# Fitting a nanobody to a fungal SAM domain-containing protein

The surface this nanobody covers is made of short stretches of helix and their adjoining loops, where a proline and two tyrosines lie among charged and polar side chains. It belongs to a SAM domain-containing protein from Pleosporales.

Target: MSFRALPQSADRKTLFAKLGLNDQVHRLMLEEAARSRDRLSIDPQNLTPHAKSNARVAQPYKWDQLSEMAKYSAQKDLAKYASEYTKPYYEQGWWTNGDNEENWVARWYLWHSFRYRDNRDNRGQVCE

Starting binder: EVQLVESGGGLVQAGGSLRLSCVASGITISGVLMAWYRQPPGNERDWVATIRGDSTRYADSVKGRFTVSRDNAKNTLYLQMNSLEPEDTATYYCWDPNNKIWGQGTLVTVSS

Here is the predicted structure of the unmutated complex.
Amino acid sequence: MSFRALPQSADRKTLFAKLGLNDQVHRLMLEEAARSRDRLSIDPQNLTPHAKSNARVAQPYKWDQLSEMAKYSAQKDLAKYASEYTKPYYEQGWWTNGDNEENWVARWYLWHSFRYRDNRDNRGQVCE
Amino acid sequence: EVQLVESGGGLVQAGGSLRLSCVASGITISGVLMAWYRQPPGNERDWVATIRGDSTRYADSVKGRFTVSRDNAKNTLYLQMNSLEPEDTATYYCWDPNNKIWGQGTLVTVSS
Repeated sequence: MSFRALPQSADRKTLFAKLGLNDQVHRLMLEEAARSRDRLSIDPQNLTPHAKSNARVAQPYKWDQLSEMAKYSAQKDLAKYASEYTKPYYEQGWWTNGDNEENWVARWYLWHSFRYRDNRDNRGQVCE
Repeated sequence: EVQLVESGGGLVQAGGSLRLSCVASGITISGVLMAWYRQPPGNERDWVATIRGDSTRYADSVKGRFTVSRDNAKNTLYLQMNSLEPEDTATYYCWDPNNKIWGQGTLVTVSS
């Protein structure tokens, strides 16, 4: 079976083995992804049409409220503007889906960044 | 104790070729992720190429002209640079991102 993109739900051990990561680089990538998440979560243009029509949807937006177009663009930007420490690891994540080039590494970090924020907020430390 | 030493830089005419070497000591580079960066005069370092195992990636500005490779017996990383342009003028660095180790750099000047 050939190597292929990991799903965004892949566990940390699998991610580290596939990319050759260590904990220090991993933390830097999480920090970069958190900044991308924050930008993505505040722009109403990034919402799905269903979420735009729902008056209860409020910032910061959740992963499932955001369009796939917005997520795809954010993933490409995350990989494109990565720091010198993280760029080589994101570059391992490019793959072709039909005529489109996608980055599964960036998607993994972006999705997990939403999970980190949303789990933290559900624990009651930052609710408002 | 990990050291990376680049060599092979110099002055070359546009359209020419150079091969850069990066000799590693204190680390075995077989199978680890290694990268080439360059710093044009007065600018920040830019990513050029990445190699891990047989997988290689290149910046758009160098695709088709540059080739990264490795000689495991010599523990040496190479950057073959063809069809050089004046915009390729920079100090070229070998980078070990896991250990955060840069080489000293080797200057490449491409004249028109």

All structures and changes in binding here are computed predictions, unconfirmed by measurement. Numbering is sequential along each chain and follows no antibody scheme. Each step alters the reference, meaning the best binder so far, within its binding loops CDR1, CDR2 and CDR3.

## Step 1

In CDR3, Trp95 touches target Glu84 and Tyr85, while Asn98 hydrogen-bonds to target Gly20, Asn22 and Tyr89. Does binding get worse or better with tryptophan 95 to tyrosine and asparagine 98 to tryptophan?

Much worse, the prediction says. No reliable pose emerges, perhaps because a bulky indole cannot reproduce asparagine's hydrogen bonds.

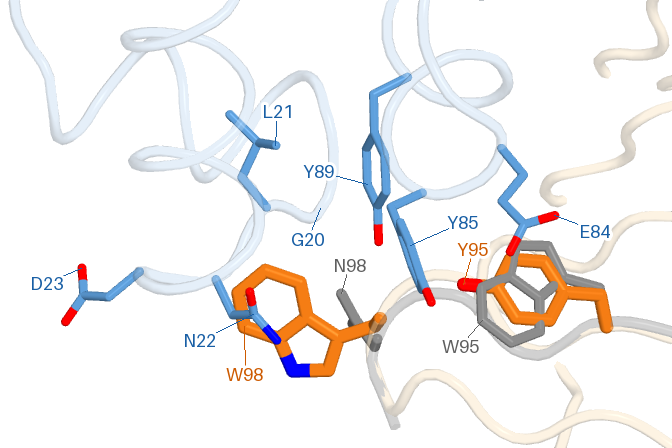
Tryptophan 95 to tyrosine and asparagine 98 to tryptophan are overlaid on the reference pose, with old side chains gray, new ones orange, and target residues, including Asn22 and Tyr85, blue. The close-ups each come from a single predicted structure, whose polar contacts are dashed; the text counts only contacts that most of the models share.

## Step 2

Leu33 in CDR1 rests against target Pro88, Tyr89 and Gln92, and Thr50 in CDR2 meets the same proline. Is leucine 33 to asparagine with threonine 50 to glutamine enhancing, neutral or detrimental?

Strongly detrimental to predicted affinity. The binder cannot be placed with confidence, and polar amides may suit this largely nonpolar patch poorly.

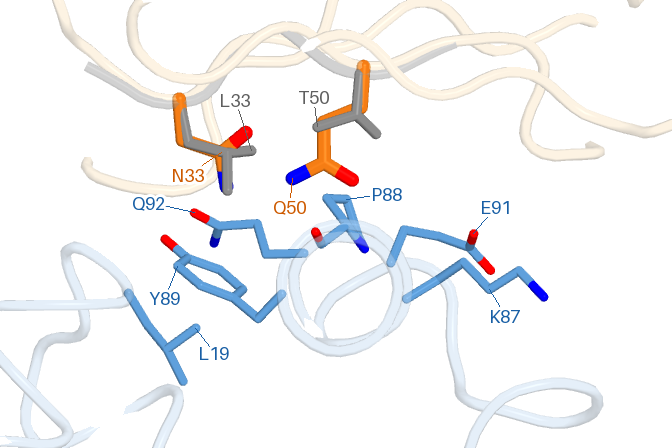
Leucine 33 to asparagine and threonine 50 to glutamine are overlaid on the reference pose near target Pro88.

## Step 3

Ser55 in CDR2 makes no lasting contact with the target. What would you expect from serine 55 to arginine?

Expect stronger binding, probably, and this becomes the reference. Arg55 lies against target Phe3 and hydrogen-bonds to the backbone of target Lys18, while binder Pro97 gains contact with target Pro88. The long side chain apparently reaches surface that serine cannot.

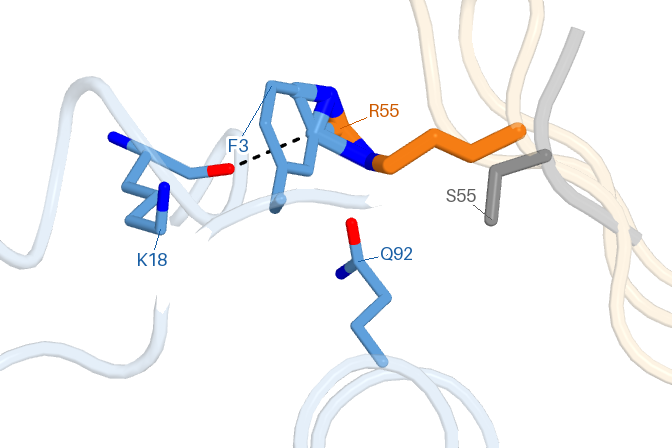
Serine 55 to arginine is shown with target Phe3, Lys18 and Gln92.

## Step 4

Imagine leucine 33 to phenylalanine, arginine 57 to lysine and asparagine 98 to isoleucine together. Binder Leu33 covers the target's Pro88 patch, binder Asn98 bonds to target Asn22, and Arg57 in CDR2 forms salt bridges with target Glu91 and Glu101. How would affinity compare?

Predicted affinity is far lower than the reference's, with no dependable pose. Lysine keeps the charge, so crowding at 33 or lost hydrogen bonds at 98 may matter more.

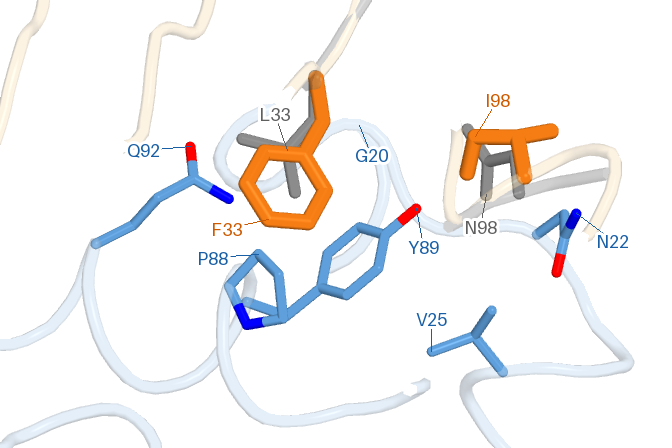
Leucine 33 to phenylalanine and asparagine 98 to isoleucine are overlaid on the reference pose near target Asn22 and Tyr89.

## Step 5

Leucine 33 to valine shortens a side chain touching target Pro88, Tyr89 and Gln92, and arginine 57 to leucine removes the partner of target Glu91 and Glu101. Gain, loss or wash?

A predicted loss. The binder's placement is uncertain, so contacts cannot show which substitution is responsible.

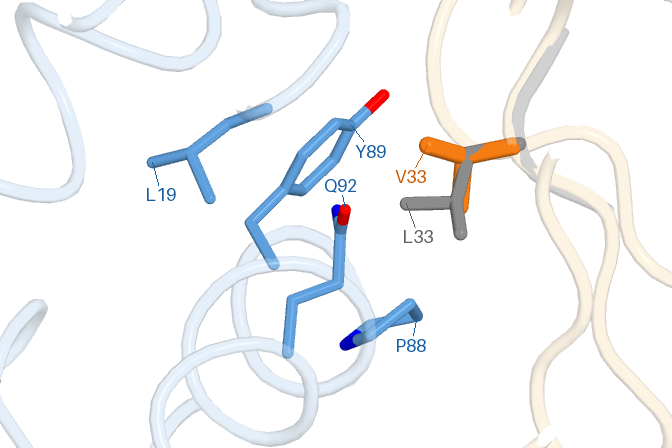
Leucine 33 to valine is shown with target Pro88, Tyr89 and Gln92.

## Step 6

In CDR2, Arg52 bonds to the backbone of target Ala17 and Lys18, and Arg55 touches target Phe3 and Lys18. Is binding worse or better with arginine 52 to histidine and arginine 55 to asparagine?

Most likely far worse, as modelled. No convincing pose is found. Shortening residue 55 plausibly gives up the reach gained in step 3, though histidine may contribute.

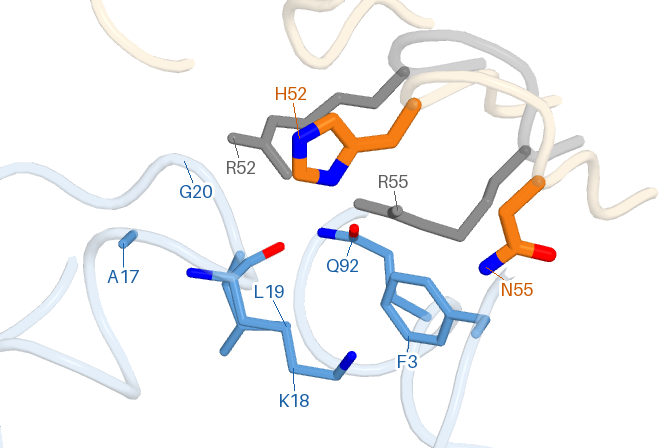
Arginine 52 to histidine and arginine 55 to asparagine are shown with target Phe3, Ala17 and Lys18.

## Step 7

Leu33 and Ala35 in CDR1 both touch target Pro88. How would you classify leucine 33 to asparagine with alanine 35 to leucine?

Severely detrimental in the prediction, leaving no settled pose. The pair may remove nonpolar contact at one position while crowding the proline at the other.

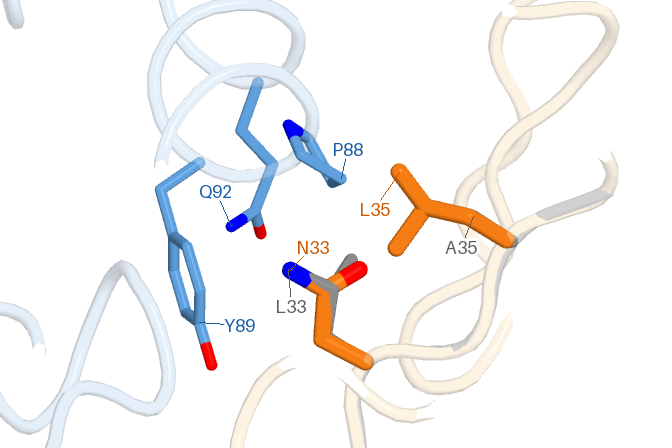
Leucine 33 to asparagine and alanine 35 to leucine are overlaid on the reference pose near target Pro88.

## Step 8

Binder Leu33 contacts target Pro88, Tyr89 and Gln92, whereas Gly53 in CDR2 has no regular partner. What should follow from leucine 33 to valine with glycine 53 to glutamate?

Expect tighter binding, and both substitutions carry forward. Val33 keeps target Pro88 and Tyr89, binder Arg52 now leans on target Gln92, and Glu53 finds no consistent contact. Some hydrogen bonds elsewhere disappear, so the contacts do not readily explain the gain.

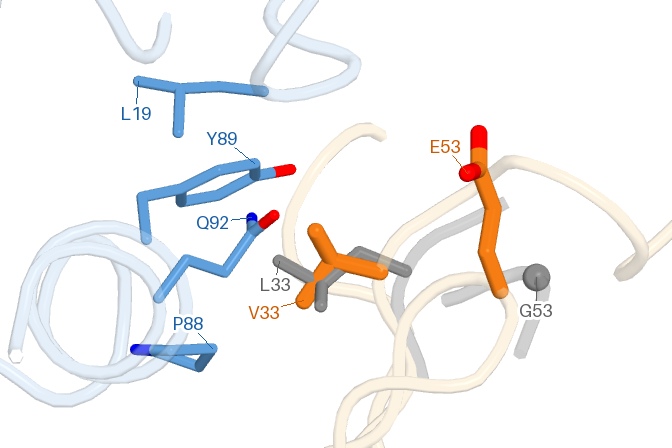
Leucine 33 to valine and glycine 53 to glutamate are shown with target Pro88 and Tyr89.

## Step 9

Binder Val33 and Thr50 touch target Pro88, and binder Arg57 pairs with target Glu91 and Glu101. How would a version with valine 33 to glutamine, threonine 50 to isoleucine and arginine 57 to glycine compare?

Its computed affinity is far below the reference's, and its pose is unresolved. Larger residues may crowd the proline, while glycine offers no side chain to replace arginine's contacts.

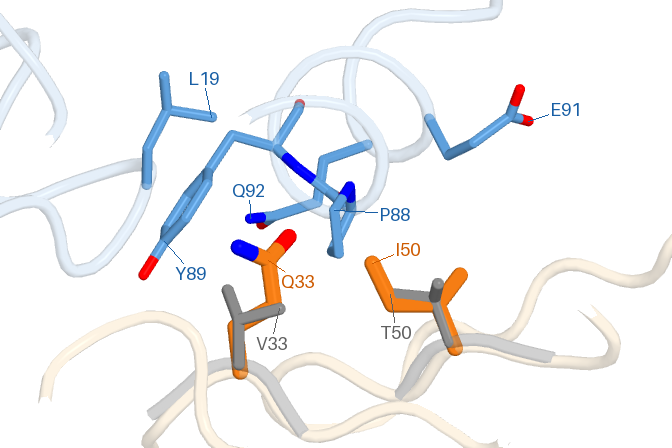
Valine 33 to glutamine and threonine 50 to isoleucine are overlaid on the reference pose near target Pro88.

## Step 10

Binder Val33 meets target Pro88 and Tyr89, and binder Arg55 now touches target Phe3 and the backbone of Gln92 and Trp94. Is valine 33 to leucine with arginine 55 to glutamate a gain, loss or wash?

A loss, by prediction. Leu33 regains target Gln92, and Glu55 still touches target Phe3, but the backbone bonds from 55 vanish, as does binder Arg57's salt bridge to target Glu91. Glutamate's inability to donate those hydrogen bonds is a possible cause.

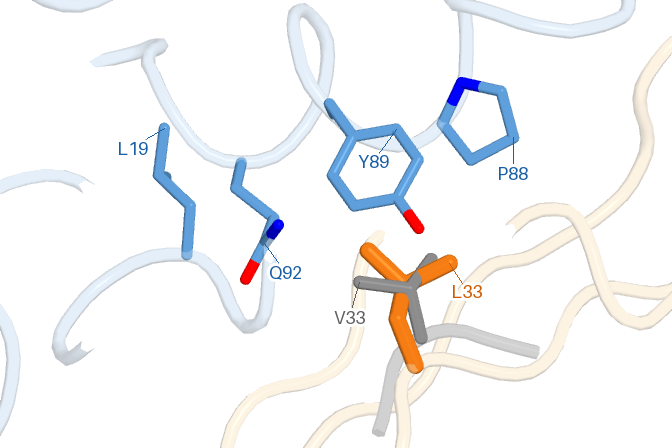
Valine 33 to leucine is shown with target Pro88, Tyr89 and Gln92.

## Step 11

Binder Thr50 sits against target Pro88, and binder Trp95 against target Glu84 and Tyr85. Does binding improve or worsen with threonine 50 to tyrosine and tryptophan 95 to arginine?

It is predicted to worsen sharply, without a trustworthy pose. Either added bulk at 50 or a charge replacing the aromatic ring at 95 could be responsible.

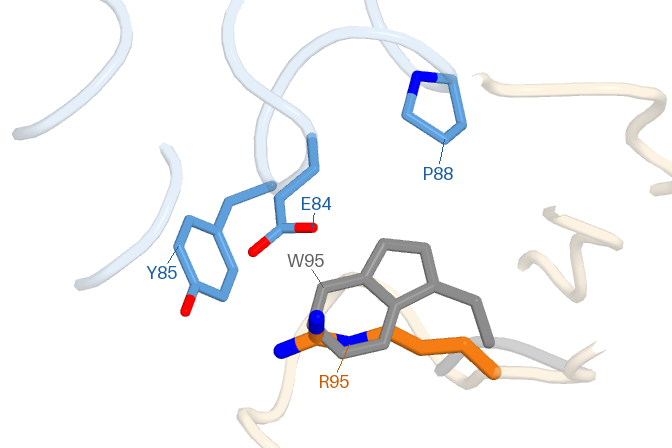
Tryptophan 95 to arginine is shown with target Glu84, Tyr85 and Pro88.

## Step 12

In CDR3, Pro97 touches target Pro88 and Tyr89, and Asn98 bonds to target Gly20, Asn22 and Tyr89. Is proline 97 to phenylalanine with asparagine 98 to serine enhancing, neutral or detrimental?

Highly detrimental to modelled affinity, with no clear placement. Phenylalanine may be too large here, and serine too short to keep asparagine's bonds.

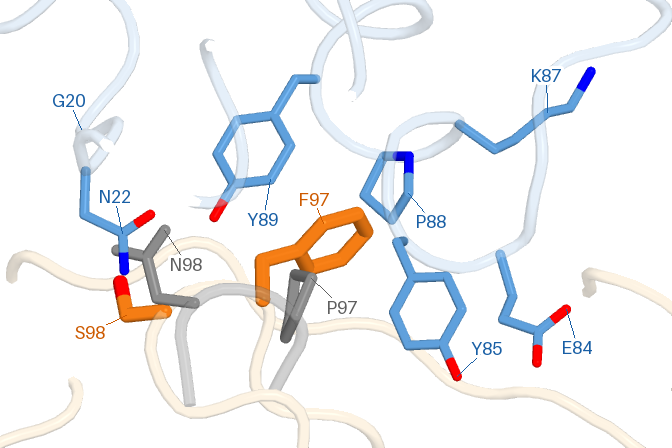
Proline 97 to phenylalanine and asparagine 98 to serine are overlaid on the reference pose near target Asn22 and Tyr89.

## Step 13

Binder Val33 and Trp95 contact target Tyr89 and Tyr85, respectively. What would you expect from valine 33 to tyrosine with tryptophan 95 to asparagine?

Expect much weaker binding. The pose is uncertain, but the pair probably adds bulk where space is limited and removes a broad packing surface.

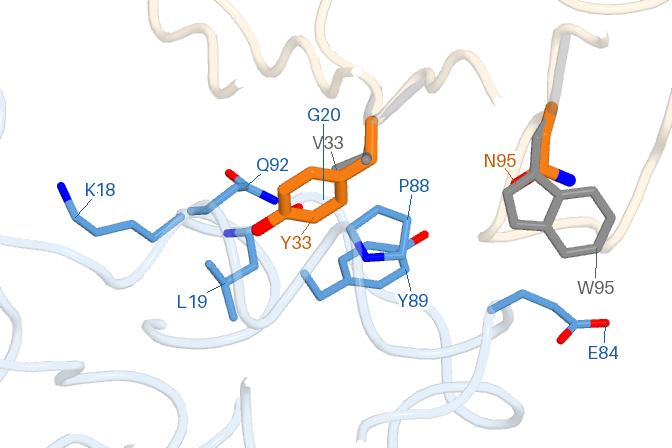
Valine 33 to tyrosine and tryptophan 95 to asparagine are overlaid on the reference pose near target Glu84 and Tyr89.

## Step 14

Picture valine 33 to isoleucine and threonine 50 to histidine, both at positions touching target Pro88. How would affinity compare with the reference?

It is predicted to be far lower, and no firm pose results. Both side chains grow, which suggests crowding around the proline.

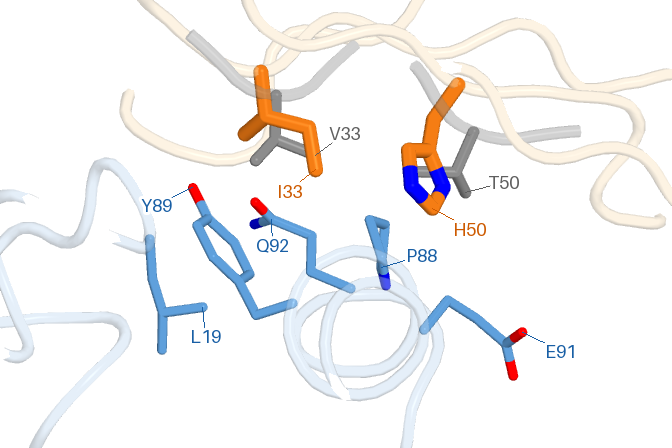
Valine 33 to isoleucine and threonine 50 to histidine are shown with target Pro88 and Tyr89.

## Step 15

Binder Arg52 bonds to the target backbone from Ala17 to Leu19, while binder Arg57 touches target Trp94 and pairs with Glu91 and Glu101. Arginine 52 to asparagine with arginine 57 to phenylalanine: gain, loss or wash?

A predicted gain, giving a new reference. Asn52 keeps the bonds to the backbone of target Lys18 and Leu19 and adds one to target Gln92, against which Phe57 also settles. Binder Tyr37 gains contacts with target Glu84 and Pro88, although binder Val33 and Arg55 lose some of theirs. A better fit around Gln92 may outweigh the lost salt bridges, but neither substitution can be credited alone.

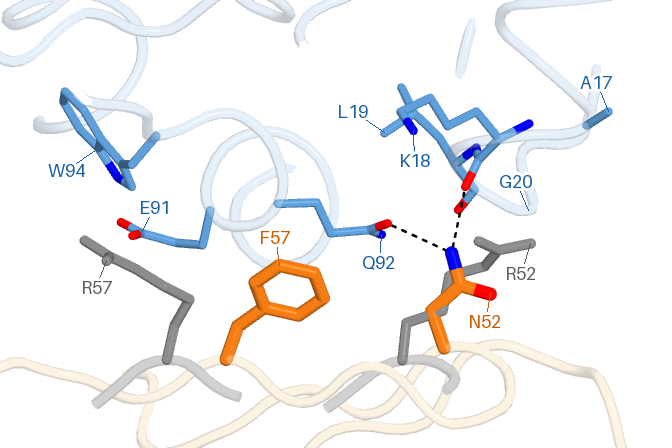
Arginine 52 to asparagine and arginine 57 to phenylalanine are shown with target Lys18, Leu19 and Gln92.

## Step 16

Binder Ala35 touches target Pro88, and binder Asn98 bonds to target Gly20, Asn22 and Tyr89. Is binding worse or better with alanine 35 to glutamate and asparagine 98 to serine?

Far worse, according to the prediction, with no reliable pose. Burying a charge against the proline would probably be costly, and serine may sacrifice hydrogen bonds.

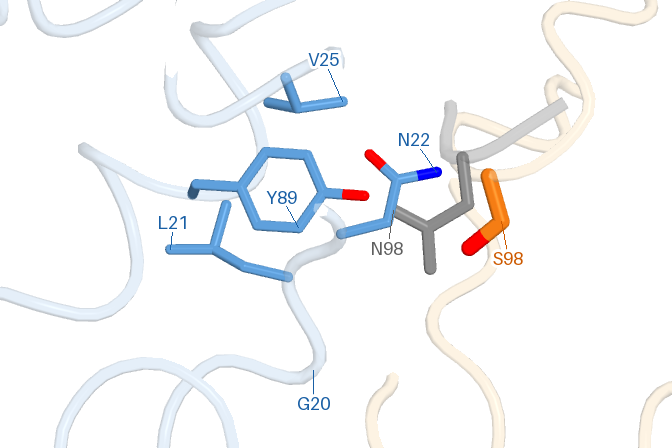
Asparagine 98 to serine is overlaid on the reference pose near target Gly20, Asn22 and Tyr89.

## Step 17

Val32 in CDR1 has no stable target contact. In CDR3, Pro97 touches target Pro88 and Tyr89, and Lys100 touches target Gln24 and Tyr85. How would you classify valine 32 to histidine, proline 97 to glycine and lysine 100 to leucine together?

Enhancing, as computed, and all three join the reference. His32 makes no steady contact, Gly97 bonds through its backbone to target Asn22, and Leu100 keeps target Gln24. Binder Trp95 gains target Pro88 and Tyr89, though it and Asn98 lose hydrogen bonds. Glycine may let the loop resettle, but its effect is not isolated.

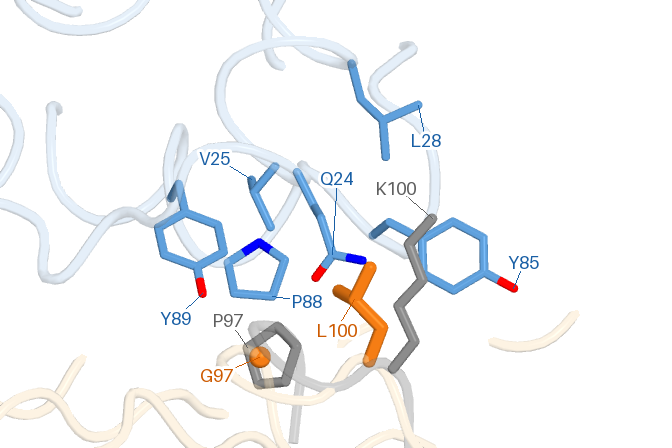
Proline 97 to glycine and lysine 100 to leucine are shown with target Gln24, Tyr85 and Tyr89.

## Step 18

Binder Thr50 still rests on target Pro88. What would you expect from threonine 50 to tyrosine alone?

Expect far weaker binding. Tyr50 bonds to the backbone of target Leu19 and touches target Pro88, Tyr89 and Gln92, but binder Ala35 and Tyr37 lose the proline. The large ring seems to make its contacts by prying its neighbours away.

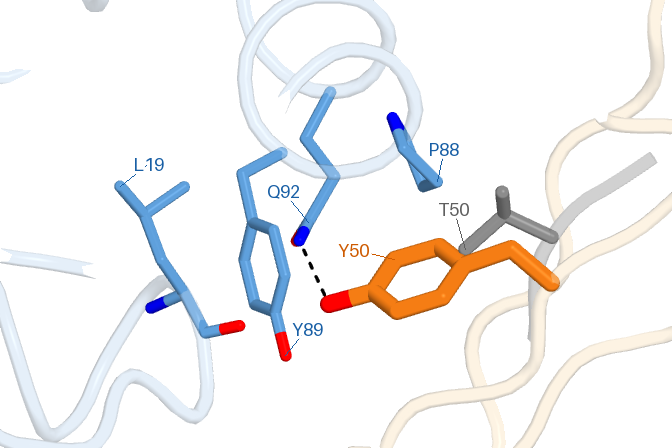
Threonine 50 to tyrosine is shown with target Leu19, Pro88, Tyr89 and Gln92.

## What this target wants

The best design is the reference from step 17, predicted to bind far better than the start. It carries His32, Val33, Asn52, Glu53, Arg55, Phe57, Gly97 and Leu100.

Final binder: EVQLVESGGGLVQAGGSLRLSCVASGITISGHVMAWYRQPPGNERDWVATINEDRTFYADSVKGRFTVSRDNAKNTLYLQMNSLEPEDTATYYCWDGNNLIWGQGTLVTVSS

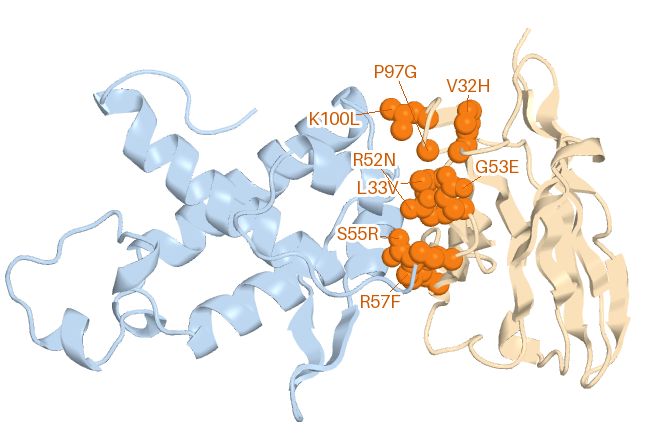
The final complex shows the target in pale blue and the binder in pale orange, with side chains that differ from the start as orange spheres.

The predictions favor compact side chains around target Pro88 and Tyr89, supplied by binder Val33, Ala35 and Thr50. Aromatic residues surround them, with Trp95 and the framework's Tyr37, Trp47 and Trp102 covering the target from Glu84 to Glu91, and binder Arg45 forms a salt bridge with target Glu84.

In CDR2, they favor a long hydrogen-bond donor at 55 that reaches target Phe3 and Lys18, the only gain traced to a single substitution. Asparagine at 52 with phenylalanine at 57 suits target Gln92 and the nearby backbone. In CDR3, glycine at 97 and leucine at 100 are favored as part of a combination.

The clearest thing to avoid is bulk at binder position 50, even when it adds contacts. The predictions also disfavor amides or aromatic rings at 33, larger residues at 35, and replacing Trp95 or Asn98, although that evidence comes only from combined substitutions, and Asn98 has no steady contact in the final design.